User: The target is the PH domain of mouse diacylglycerol kinase delta: TILKEGMLTKQNNSFQRSKRRYFKLRGRTLYYAKTAKSIIFDEVDLTDASVAESSTKNVNNSFTVITPCRKLILCADNRKEMEDWIAALKTVQN
The starting antibody Fv, numbered sequentially along each chain, is: VH: QVQLQQSAAELARPGASVKMSCKASGYTASSRHIHWVKQRPGQGLEWIGYIMYFDGFAEYNQNFKDKTTLTADKSSSTAYMQLNSLTSEDSAVYYCARADSRGALDYWGQGTLVTVSA VL: DIVLTQSPASLAVSLGQRATISCRASESLYFEGDEDFNWFQQTPGQPPKLLIYGASQKASGVPARFSGSGSGTDFSLNIHPMEEDDTAMYFCQQTFGLPFTFGGGTKLEIK

Modelled complex:
């Protein structure tokens, strides 16, 4: 049922530090929690989402998920993991 | 006014199944997750799991994973818990409670008593 | 699983005096500025009622005589002054990690 899961770094609003969150992709929803053992505390509906690799200052492996309601900037630990996340997310956005 | 109304007490035989309900009112039910807690008479509290109305995603205490099934019906704002293969150890009051994003259980239902006797 | 050890199991306190209940976690419950730790009150025949969340924040409608303190692994619930309505079972709970777990409870009564 879970299509992909793992830790990602989530960018917050301006002036706030990035946070590590545990993400789970199930169906057309991206859920996240503080850790792998924590309850889910937020959900992102991926209906009409777009996903693309993004650039950050001197850090690669960043991608952006845009929905009508939200914009998420996420960083994977390495390029392969980023590409795997983008592929998985593109599979459900249709 | 927030309210979680649970279904009536159940009397069952060993080996049977029971399904209880928890109807939410006074808030947007889908905005909060529903948790389930077991309390045997005169004893402490045991967390069973939680469920989301949005898509029925649930997470279980491993001790209850084979014993319980959590479901939810968003249109009726009602969460359900089914207990299978009942034994005397399942005799308890079962509570539903809603949670905030950090898991604090701020409103509880009145409880459903399940009695399993031969 | 995170084990919560409550003490004492039973406590009798004179009207108007201070009651203190302790709860110790088997691992730190601190995460990013928050303590994922709560206290509940349960009177006979009633469901538990949330008293304290985040270790020290009073839930809505909870009288000022209730206070929570502590961090990491050691937490306390204080009731001062003790009143007749405070006779109940008290439970601590962690929501730091699944499964959520509760302490064994403390029966508090008037001496």
């Amino acid at each position: 049922t879970i299509l992909k899961e793992g830790m990602l770094t989530k960018q917050n609003n301006s002036f706030q530090r990035s946070k590590r969150r545990y993400f789970k992709l199930r169906g057309r929803t991206l859920y996240y929690a503080k850790t792998a053992k924590s309850i889910i505390f937020d959900e992102v509906d991926l209906t009409d989402a777009s996903v693309a690799e993004s650039s950050t200052k001197n850090v690669n492996n960043s991608f952006t998920v845009i929905t009508p309601c939200r914009k998420l900037i996420l960083c994977a630990d390495n390029r392969k993991e980023m590409e795997d996340w983008i592929a998985a997310l593109k599979t459900v956005q249709n | 006014q927030v309210q979680l109304q649970q279904s009536a007490a159940e009397l069952a035989r060993p080996g049977a199944s029971v399904k209880m309900s928890c109807k939410a009112s006074g808030y947007t039910a889908s905005s909060r997750h529903i948790h389930w807690v077991k309390q045997r008479p005169g004893q402490g509290l045991e967390w069973i799991g939680y469920i989301m109305y949005f898509d029925g995603f649930a997470e279980y205490n491993q001790n209850f994973k084979d014993k319980t099934t959590l479901t939810a019906d968003k249109s009726s704002s009602t969460a359900y818990m089914q207990l299978n293969s009942l034994t005397s150890e399942d005799s308890a009051v079962y509570y539903c409670a809603r949670a905030d994003s950090r898991g604090a259980l701020d409103y509880w239902g009145q409880g459903t008593l399940v009695t399993v006797s031969a | 699983d995170i084990v919560l050890t409550q003490s004492p199991a039973s406590l009798a306190v004179s009207l108007g005096q201070r009651a203190t209940i302790s709860c110790r976690a088997s691992e730190s419950l601190y995460f990013e500025g928050d303590e994922d730790f709560n206290w509940f009150q349960q009177t006979p025949g009633q469901p538990p009622k949330l008293l304290i969340y985040g270790a020290s924040q009073k839930a809505s409608g909870v009288p000022a005589r209730f206070s929570g303190s502590g961090s990491g692994t050691d937490f306390s619930l204080n009731i001062h002054p003790m009143e007749e309505d405070d006779t109940a079972m008290y439970f601590c709970q962690q929501t730091f990690g699944l499964p959520f777990t509760f302490g064994g409870g403390t029966k508090l009564e008037i001496k």

Expert: Every structure and outcome here is predicted, and none is measured.

User: Which way does affinity shift with light-chain phenylalanine 31 to tryptophan and phenylalanine 100 to valine?

Expert: Neither way; predicted affinity is about the same, so the starting design remains the running best. Light-chain Trp31 lies against target Lys34 and Thr35, and light-chain Val100 against target Ile39, as the phenylalanines do. Both sites seem to tolerate some change in hydrophobic bulk.

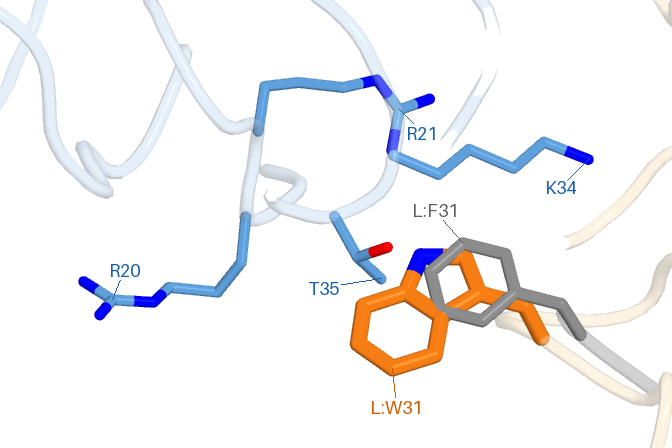
Light-chain phenylalanine 31 (gray) to tryptophan (orange), with target Arg20, Arg21, Lys34 and Thr35 (blue). Here and below, any dashes link polar atoms that lie close in one sampled model; some don't hold up in repeat predictions, and the text doesn't count them.

User: What would you anticipate from heavy-chain aspartate 100 to glutamate with light-chain phenylalanine 100 to tyrosine?

Expert: A decline in predicted binding. The aspartate grazes target Ile39, while the glutamate finds no stable partner. The tyrosine still packs against Ile39, but its hydroxyl may be unwelcome beside that nonpolar side chain. Either mutation could be responsible.

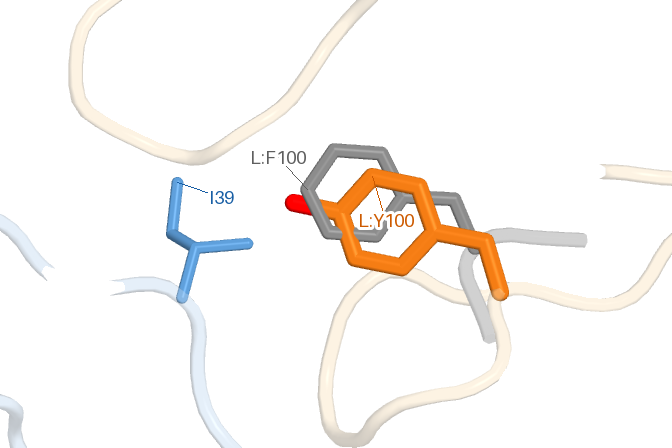
Light-chain phenylalanine 100 to tyrosine, with target Ile39.

User: I only have budget for improvements. Does heavy-chain phenylalanine 54 to tyrosine with light-chain phenylalanine 100 to proline qualify?

Expert: It doesn't; modelled binding goes down. The tyrosine keeps the contact with target Thr29 and adds a hydrogen bond to Asp45. Proline still meets target Ile39, but light-chain Leu98 loses its packing against target Ser38 and Ile39, suggesting that proline's rigid backbone distorts the loop.

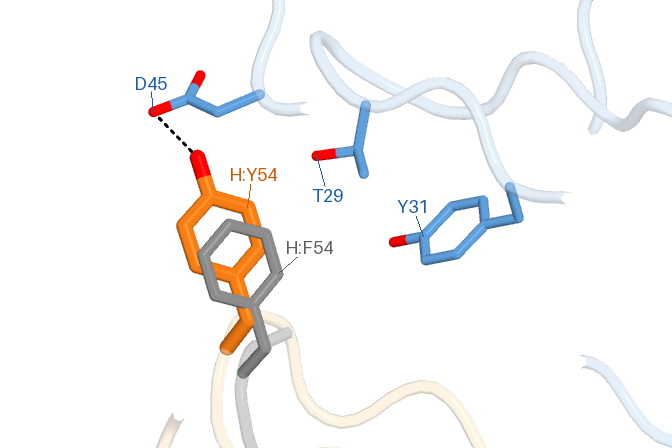
Heavy-chain phenylalanine 54 to tyrosine, with target Thr29, Tyr31 and Asp45.

User: Do heavy-chain methionine 52 to histidine and aspartate 55 to glycine strengthen, weaken or preserve binding?

Expert: They weaken it, by this prediction. Histidine trades methionine's packing against target Tyr31 and Ile40 for a hydrogen bond to Glu43. Glycine gives up aspartate's salt bridge to target Arg26 and hydrogen bond to Tyr31, offering only a backbone hydrogen bond to Arg26. The new bonds apparently cannot repay those losses.

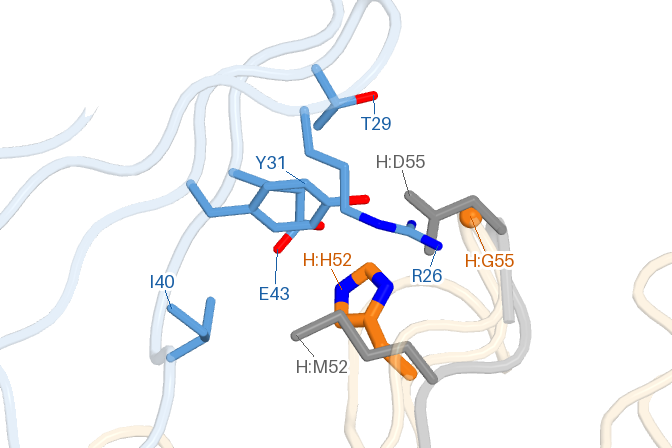
Heavy-chain methionine 52 to histidine and aspartate 55 to glycine, with target Arg26, Thr29, Tyr31, Ile40 and Glu43.

User: Is the target held more firmly with heavy-chain serine 30 to asparagine, plus light-chain aspartate 36 to tyrosine and phenylalanine 96 to valine?

Expert: No, far less firmly in the prediction, which yields no reliable binding arrangement. Of the original residues, only light-chain Asp36 makes a substantial contact, a salt bridge to target Lys34, so losing its charge is the likeliest cause.

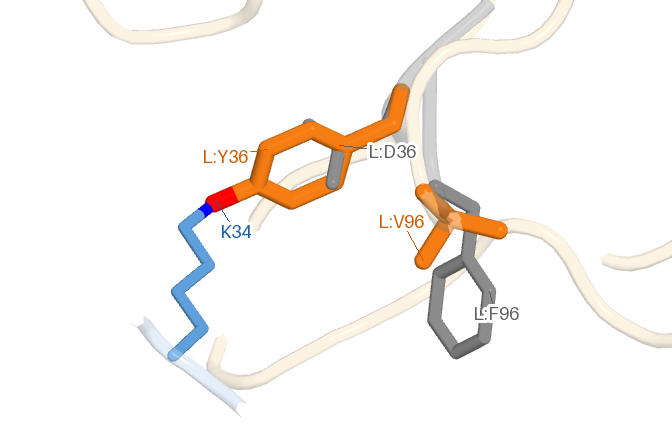
Light-chain aspartate 36 to tyrosine and phenylalanine 96 to valine, overlaid on the earlier design's pose, with target Lys34.

User: Gain, loss or no change from light-chain lysine 58 to leucine and glycine 97 to glutamate?

Expert: A predicted gain, and this variant becomes the running best. Glycine only brushes target Lys37, whereas glutamate rests against it, plausibly helped by their opposite charges, though no salt bridge appears. Light-chain position 58 has no lasting target contact either way, but its contribution cannot be separated out.

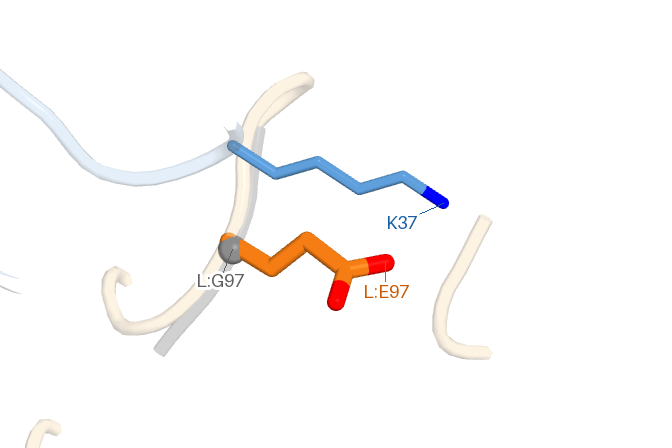
Light-chain glycine 97 to glutamate, with target Lys37.

User: Predict the shift in affinity from heavy-chain tyrosine 50 to phenylalanine, plus light-chain phenylalanine 31 to arginine and aspartate 36 to isoleucine.

Expert: Sharply downward in the prediction, with no dependable pose. In the running best, heavy-chain Tyr50 packs against target Ile39 and hydrogen-bonds to the Ile40 backbone; phenylalanine lacks its hydroxyl. The light-chain mutations take an acidic partner from target Lys34 and replace a neighboring ring with a positive charge. Any of these could hurt.

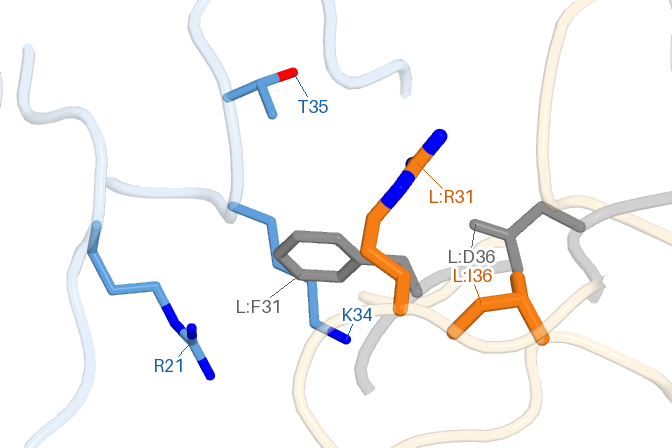
Light-chain phenylalanine 31 to arginine and aspartate 36 to isoleucine, with target Arg21, Lys34 and Thr35.

User: What do you expect from heavy-chain serine 101 to isoleucine with light-chain phenylalanine 100 to aspartate?

Expert: A decline in computed binding. Serine skims target Ile39 and Phe41, and isoleucine only Phe41. Aspartate loses the ring's packing against Ile39, probably because a short, charged side chain makes a poor partner for a hydrophobic one.

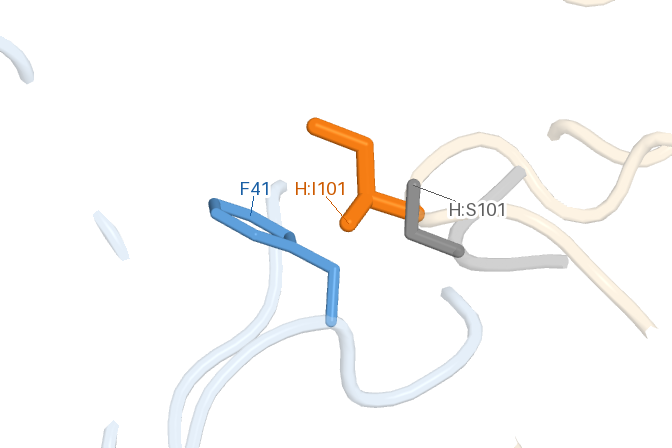
Heavy-chain serine 101 to isoleucine, with target Phe41.

User: Does heavy-chain phenylalanine 57 to tyrosine with light-chain phenylalanine 31 to leucine earn a place in my budget?

Expert: It does; predicted binding goes up, and both mutations join the running best. Tyrosine stays against target Arg26 and Tyr31, leaves Ile2 and gains a hydrogen bond to Lys24. Leucine keeps target Lys34 but not Thr35, and heavy-chain His33 loses a hydrogen bond to target Glu43. The Lys24 bond may outweigh these losses, though neither mutation is tested alone.

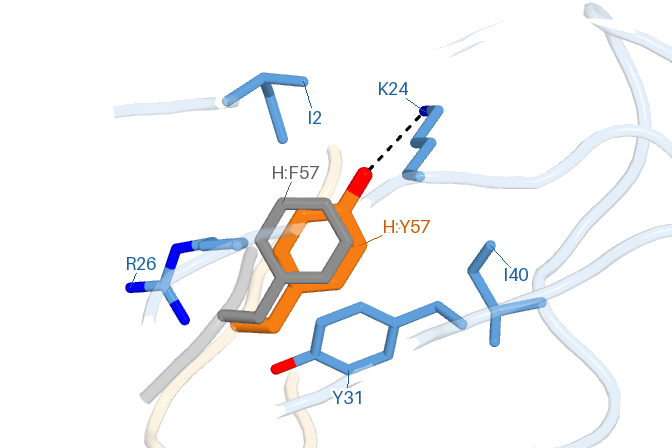
Heavy-chain phenylalanine 57 to tyrosine, with target Ile2, Lys24, Arg26, Tyr31 and Ile40.

User: What is your best estimate for heavy-chain aspartate 55 to leucine and glycine 56 to methionine?

Expert: Predicted binding weakens greatly. Leucine packs against target Thr29 and Tyr31 and bonds to Arg26 through its backbone, but forfeits the Arg26 salt bridge and Tyr31 hydrogen bond. Heavy-chain Tyr57 also slips off target Tyr31. Methionine hardly reaches Arg26, and replacing a flexible glycine may strain the loop.

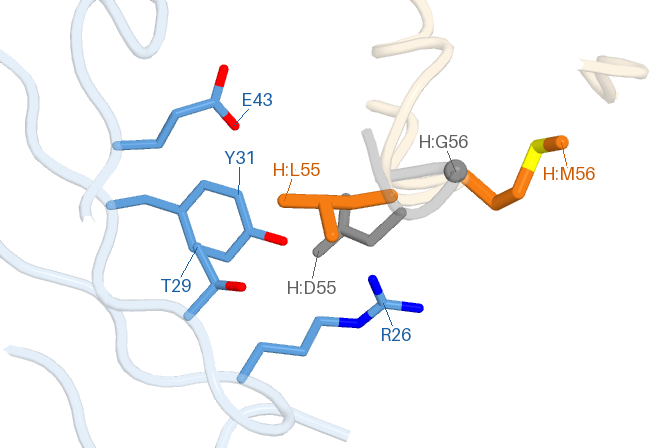
Heavy-chain aspartate 55 to leucine and glycine 56 to methionine, with target Arg26, Thr29, Tyr31 and Glu43.

User: Is binding firmer with light-chain aspartate 36 to leucine, phenylalanine 96 to tryptophan and glutamate 97 to aspartate?

Expert: No, it is predicted to be much weaker, and the pose is too uncertain to read. The variant removes a salt-bridge partner of target Lys34, adds bulk near Ser38 and shortens the side chain that meets Lys37. Suspicion again falls on losing light-chain Asp36, without proof.

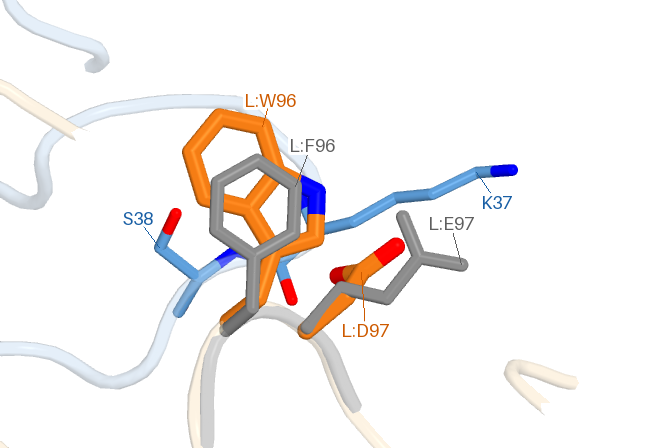
Light-chain glutamate 97 to aspartate and phenylalanine 96 to tryptophan, overlaid on the earlier design's pose, with target Lys37 and Ser38.

User: Gain, loss or no change from heavy-chain phenylalanine 54 to arginine and aspartate 55 to threonine, plus light-chain phenylalanine 96 to valine?

Expert: A computed gain, and all three enter the running best. Where phenylalanine simply rests against target Thr29 and Asp45, arginine hydrogen-bonds to Thr29 and forms salt bridges with Glu43 and Asp45, a plausible source of the gain. Threonine swaps the salt bridge to target Arg26 for a backbone hydrogen bond and packs against Thr29 and Tyr31. Unlike glycine or leucine, it preserves the Tyr31 hydrogen bond. Valine stays peripheral, and light-chain Asp36 loses its bridge to target Lys34, so that particular contact appears dispensable here.

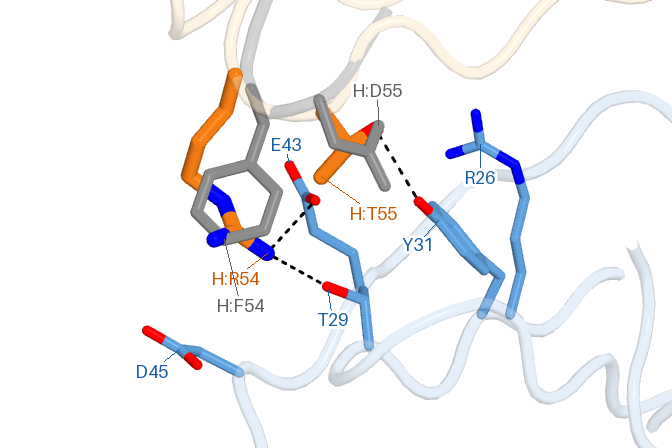
Heavy-chain phenylalanine 54 to arginine and aspartate 55 to threonine, with target Arg26, Thr29, Tyr31, Glu43 and Asp45.

User: Which way does affinity move with heavy-chain tyrosine 57 to methionine and glutamate 59 to tryptophan?

Expert: Downward; affinity is expected to drop. Methionine maintains the packing against target Arg26 and Tyr31, but Lys24 loses both tyrosine's hydrogen bond and glutamate's salt bridge, and tryptophan scarcely touches it. That lysine seems to need polar partners.

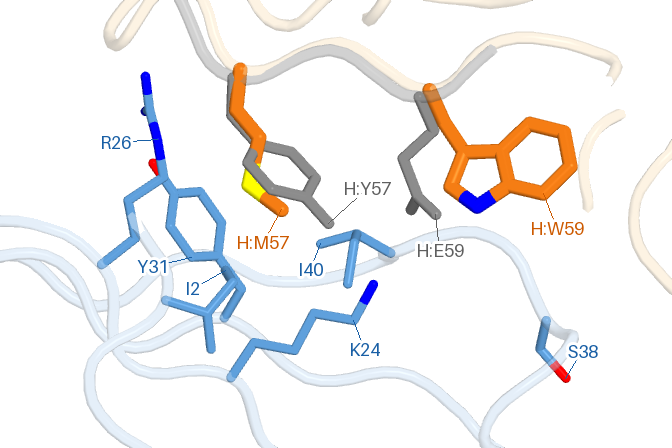
Heavy-chain tyrosine 57 to methionine and glutamate 59 to tryptophan, with target residues including Lys24, Arg26 and Tyr31.

User: What would you anticipate from heavy-chain serine 31 to aspartate and alanine 99 to leucine, plus light-chain phenylalanine 100 to tryptophan?

Expert: Essentially no change in predicted binding, so the running best stands. Heavy-chain position 31 stays out of contact. Tryptophan takes over phenylalanine's packing against target Ile39, joined by heavy-chain Leu99 and His33, and the histidine also bonds to the target's Ile40 backbone. The contacts don't explain why nothing is gained.

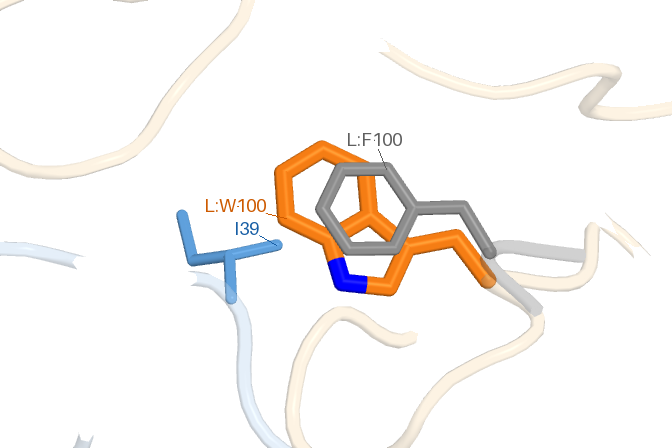
Light-chain phenylalanine 100 to tryptophan, with target Ile39.

User: Do heavy-chain arginine 32 to lysine and glycine 103 to tyrosine, plus light-chain phenylalanine 100 to tryptophan, qualify for my budget?

Expert: They don't; modelled binding is flat. Lysine forms a salt bridge with target Asp42 where arginine has no regular partner. Tyrosine loses glycine's faint touch on target Ile39, while tryptophan maintains the packing there. The new bridge may only repay the cost of shedding water.

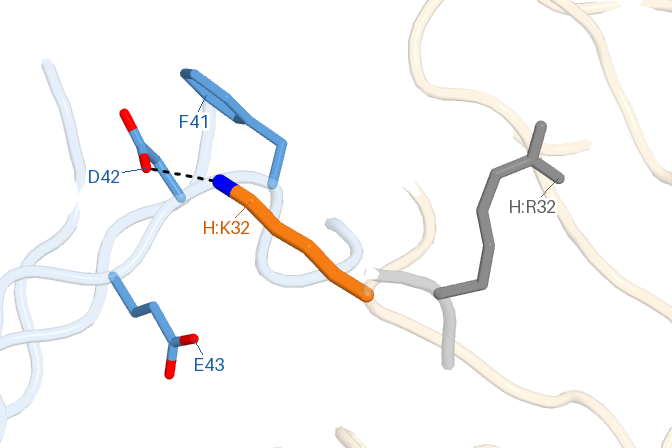
Heavy-chain arginine 32 to lysine, with target Phe41, Asp42 and Glu43.

User: Do heavy-chain glycine 103 to tyrosine and aspartate 106 to alanine strengthen, weaken or preserve binding?

Expert: They preserve it, by this prediction, and are not kept. Tyrosine now settles against target Ile39 and Phe41, while heavy-chain position 106 remains out of contact. Heavy-chain Arg32 gains salt bridges to target Asp42 and Glu43, but heavy-chain Arg54 loses its packing against target Asp45, so the effects may cancel.

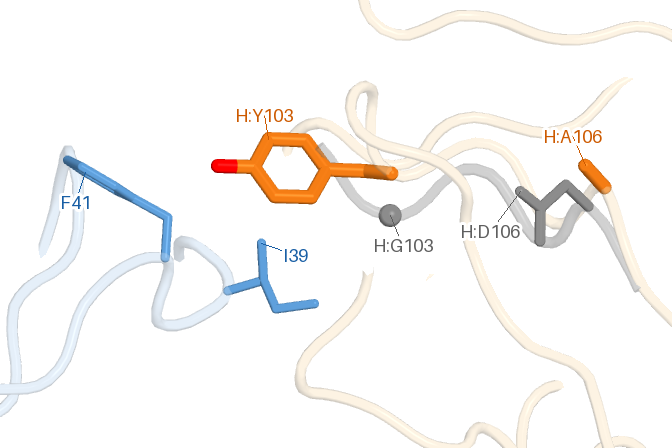
Heavy-chain glycine 103 to tyrosine and aspartate 106 to alanine, with target Ile39 and Phe41.

User: Do heavy-chain arginine 32 to lysine and alanine 99 to leucine hold the target more firmly than the running best does?

Expert: No, about as firmly in the prediction, so neither carries forward. Both positions start without a stable contact; lysine now grazes target Phe41 and Asp42, and leucine packs against Ile39. Extra packing around Ile39 again seems to add little.

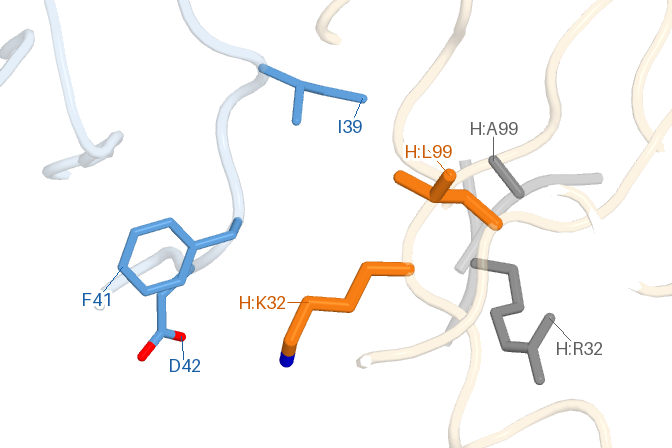
Heavy-chain arginine 32 to lysine and alanine 99 to leucine, with target Ile39, Phe41 and Asp42.

User: Gain, loss or no change from heavy-chain aspartate 100 to glycine, plus light-chain leucine 31 to methionine and valine 96 to threonine?

Expert: A predicted loss. Methionine meets target Lys34 and Thr35 as leucine does, threonine stays marginal near Ser38, and heavy-chain position 100 has no steady partner either way. However, light-chain Asp34 loses its salt bridge to target Lys34, an indirect effect that may account for the decline.

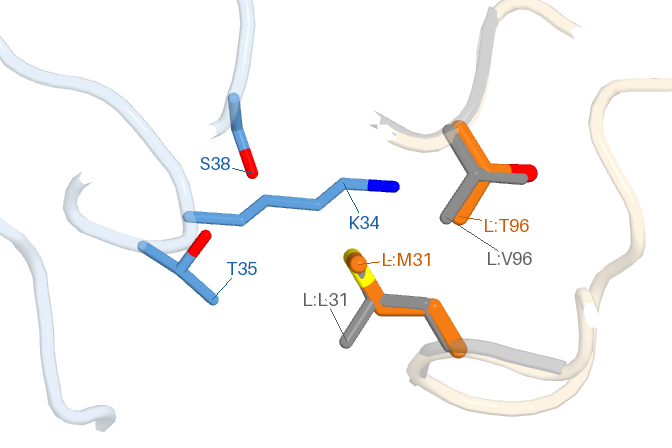
Light-chain leucine 31 to methionine and valine 96 to threonine, with target Lys34, Thr35 and Ser38.

User: Which design is best overall?

Expert: The one carrying heavy-chain Arg54, Thr55 and Tyr57 with light-chain Leu31, Leu58, Val96 and Glu97. It is predicted to bind far better than the start, with a confidently modelled interface: VH: QVQLQQSAAELARPGASVKMSCKASGYTASSRHIHWVKQRPGQGLEWIGYIMYRTGYAEYNQNFKDKTTLTADKSSSTAYMQLNSLTSEDSAVYYCARADSRGALDYWGQGTLVTVSA VL: DIVLTQSPASLAVSLGQRATISCRASESLYLEGDEDFNWFQQTPGQPPKLLIYGASQLASGVPARFSGSGSGTDFSLNIHPMEEDDTAMYFCQQTVELPFTFGGGTKLEIK

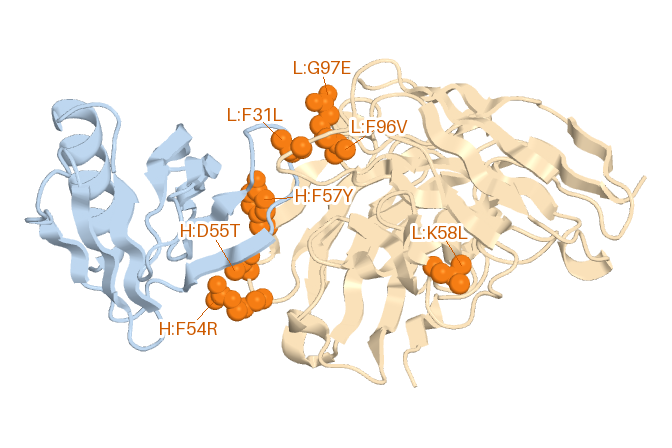
The final complex, with the target pale blue, the binder pale orange and the mutated side chains as orange spheres.

User: What does this target want from a binder?

Expert: The predictions favor matched charges and hydrogen bonds around a hydrophobic center, though grouped mutations leave individual credit uncertain. Along the target's strands, they favor heavy-chain Arg54 facing Glu43 and Asp45, a small hydrogen-bonding residue at heavy-chain 55 for Tyr31, and heavy-chain Tyr57 and Glu59 for Lys24.

Target Ile39 and Ile40 suit heavy-chain Tyr50 and Met52 and a hydrophobic residue at light-chain 100, where valine and tryptophan appear tolerated but tyrosine, proline and aspartate occur only in losing variants. Target Arg21, Lys34 and Lys37 suit acids at light-chain 32, 34 and 97, alongside packing from light-chain Leu31 and Leu98.

The predictions argue against stripping polar partners from target Lys24 or Tyr31, and against replacing light-chain Asp36, since every variant lacking it loses a reliable pose. Further bulk around target Ile39 brings no predicted benefit.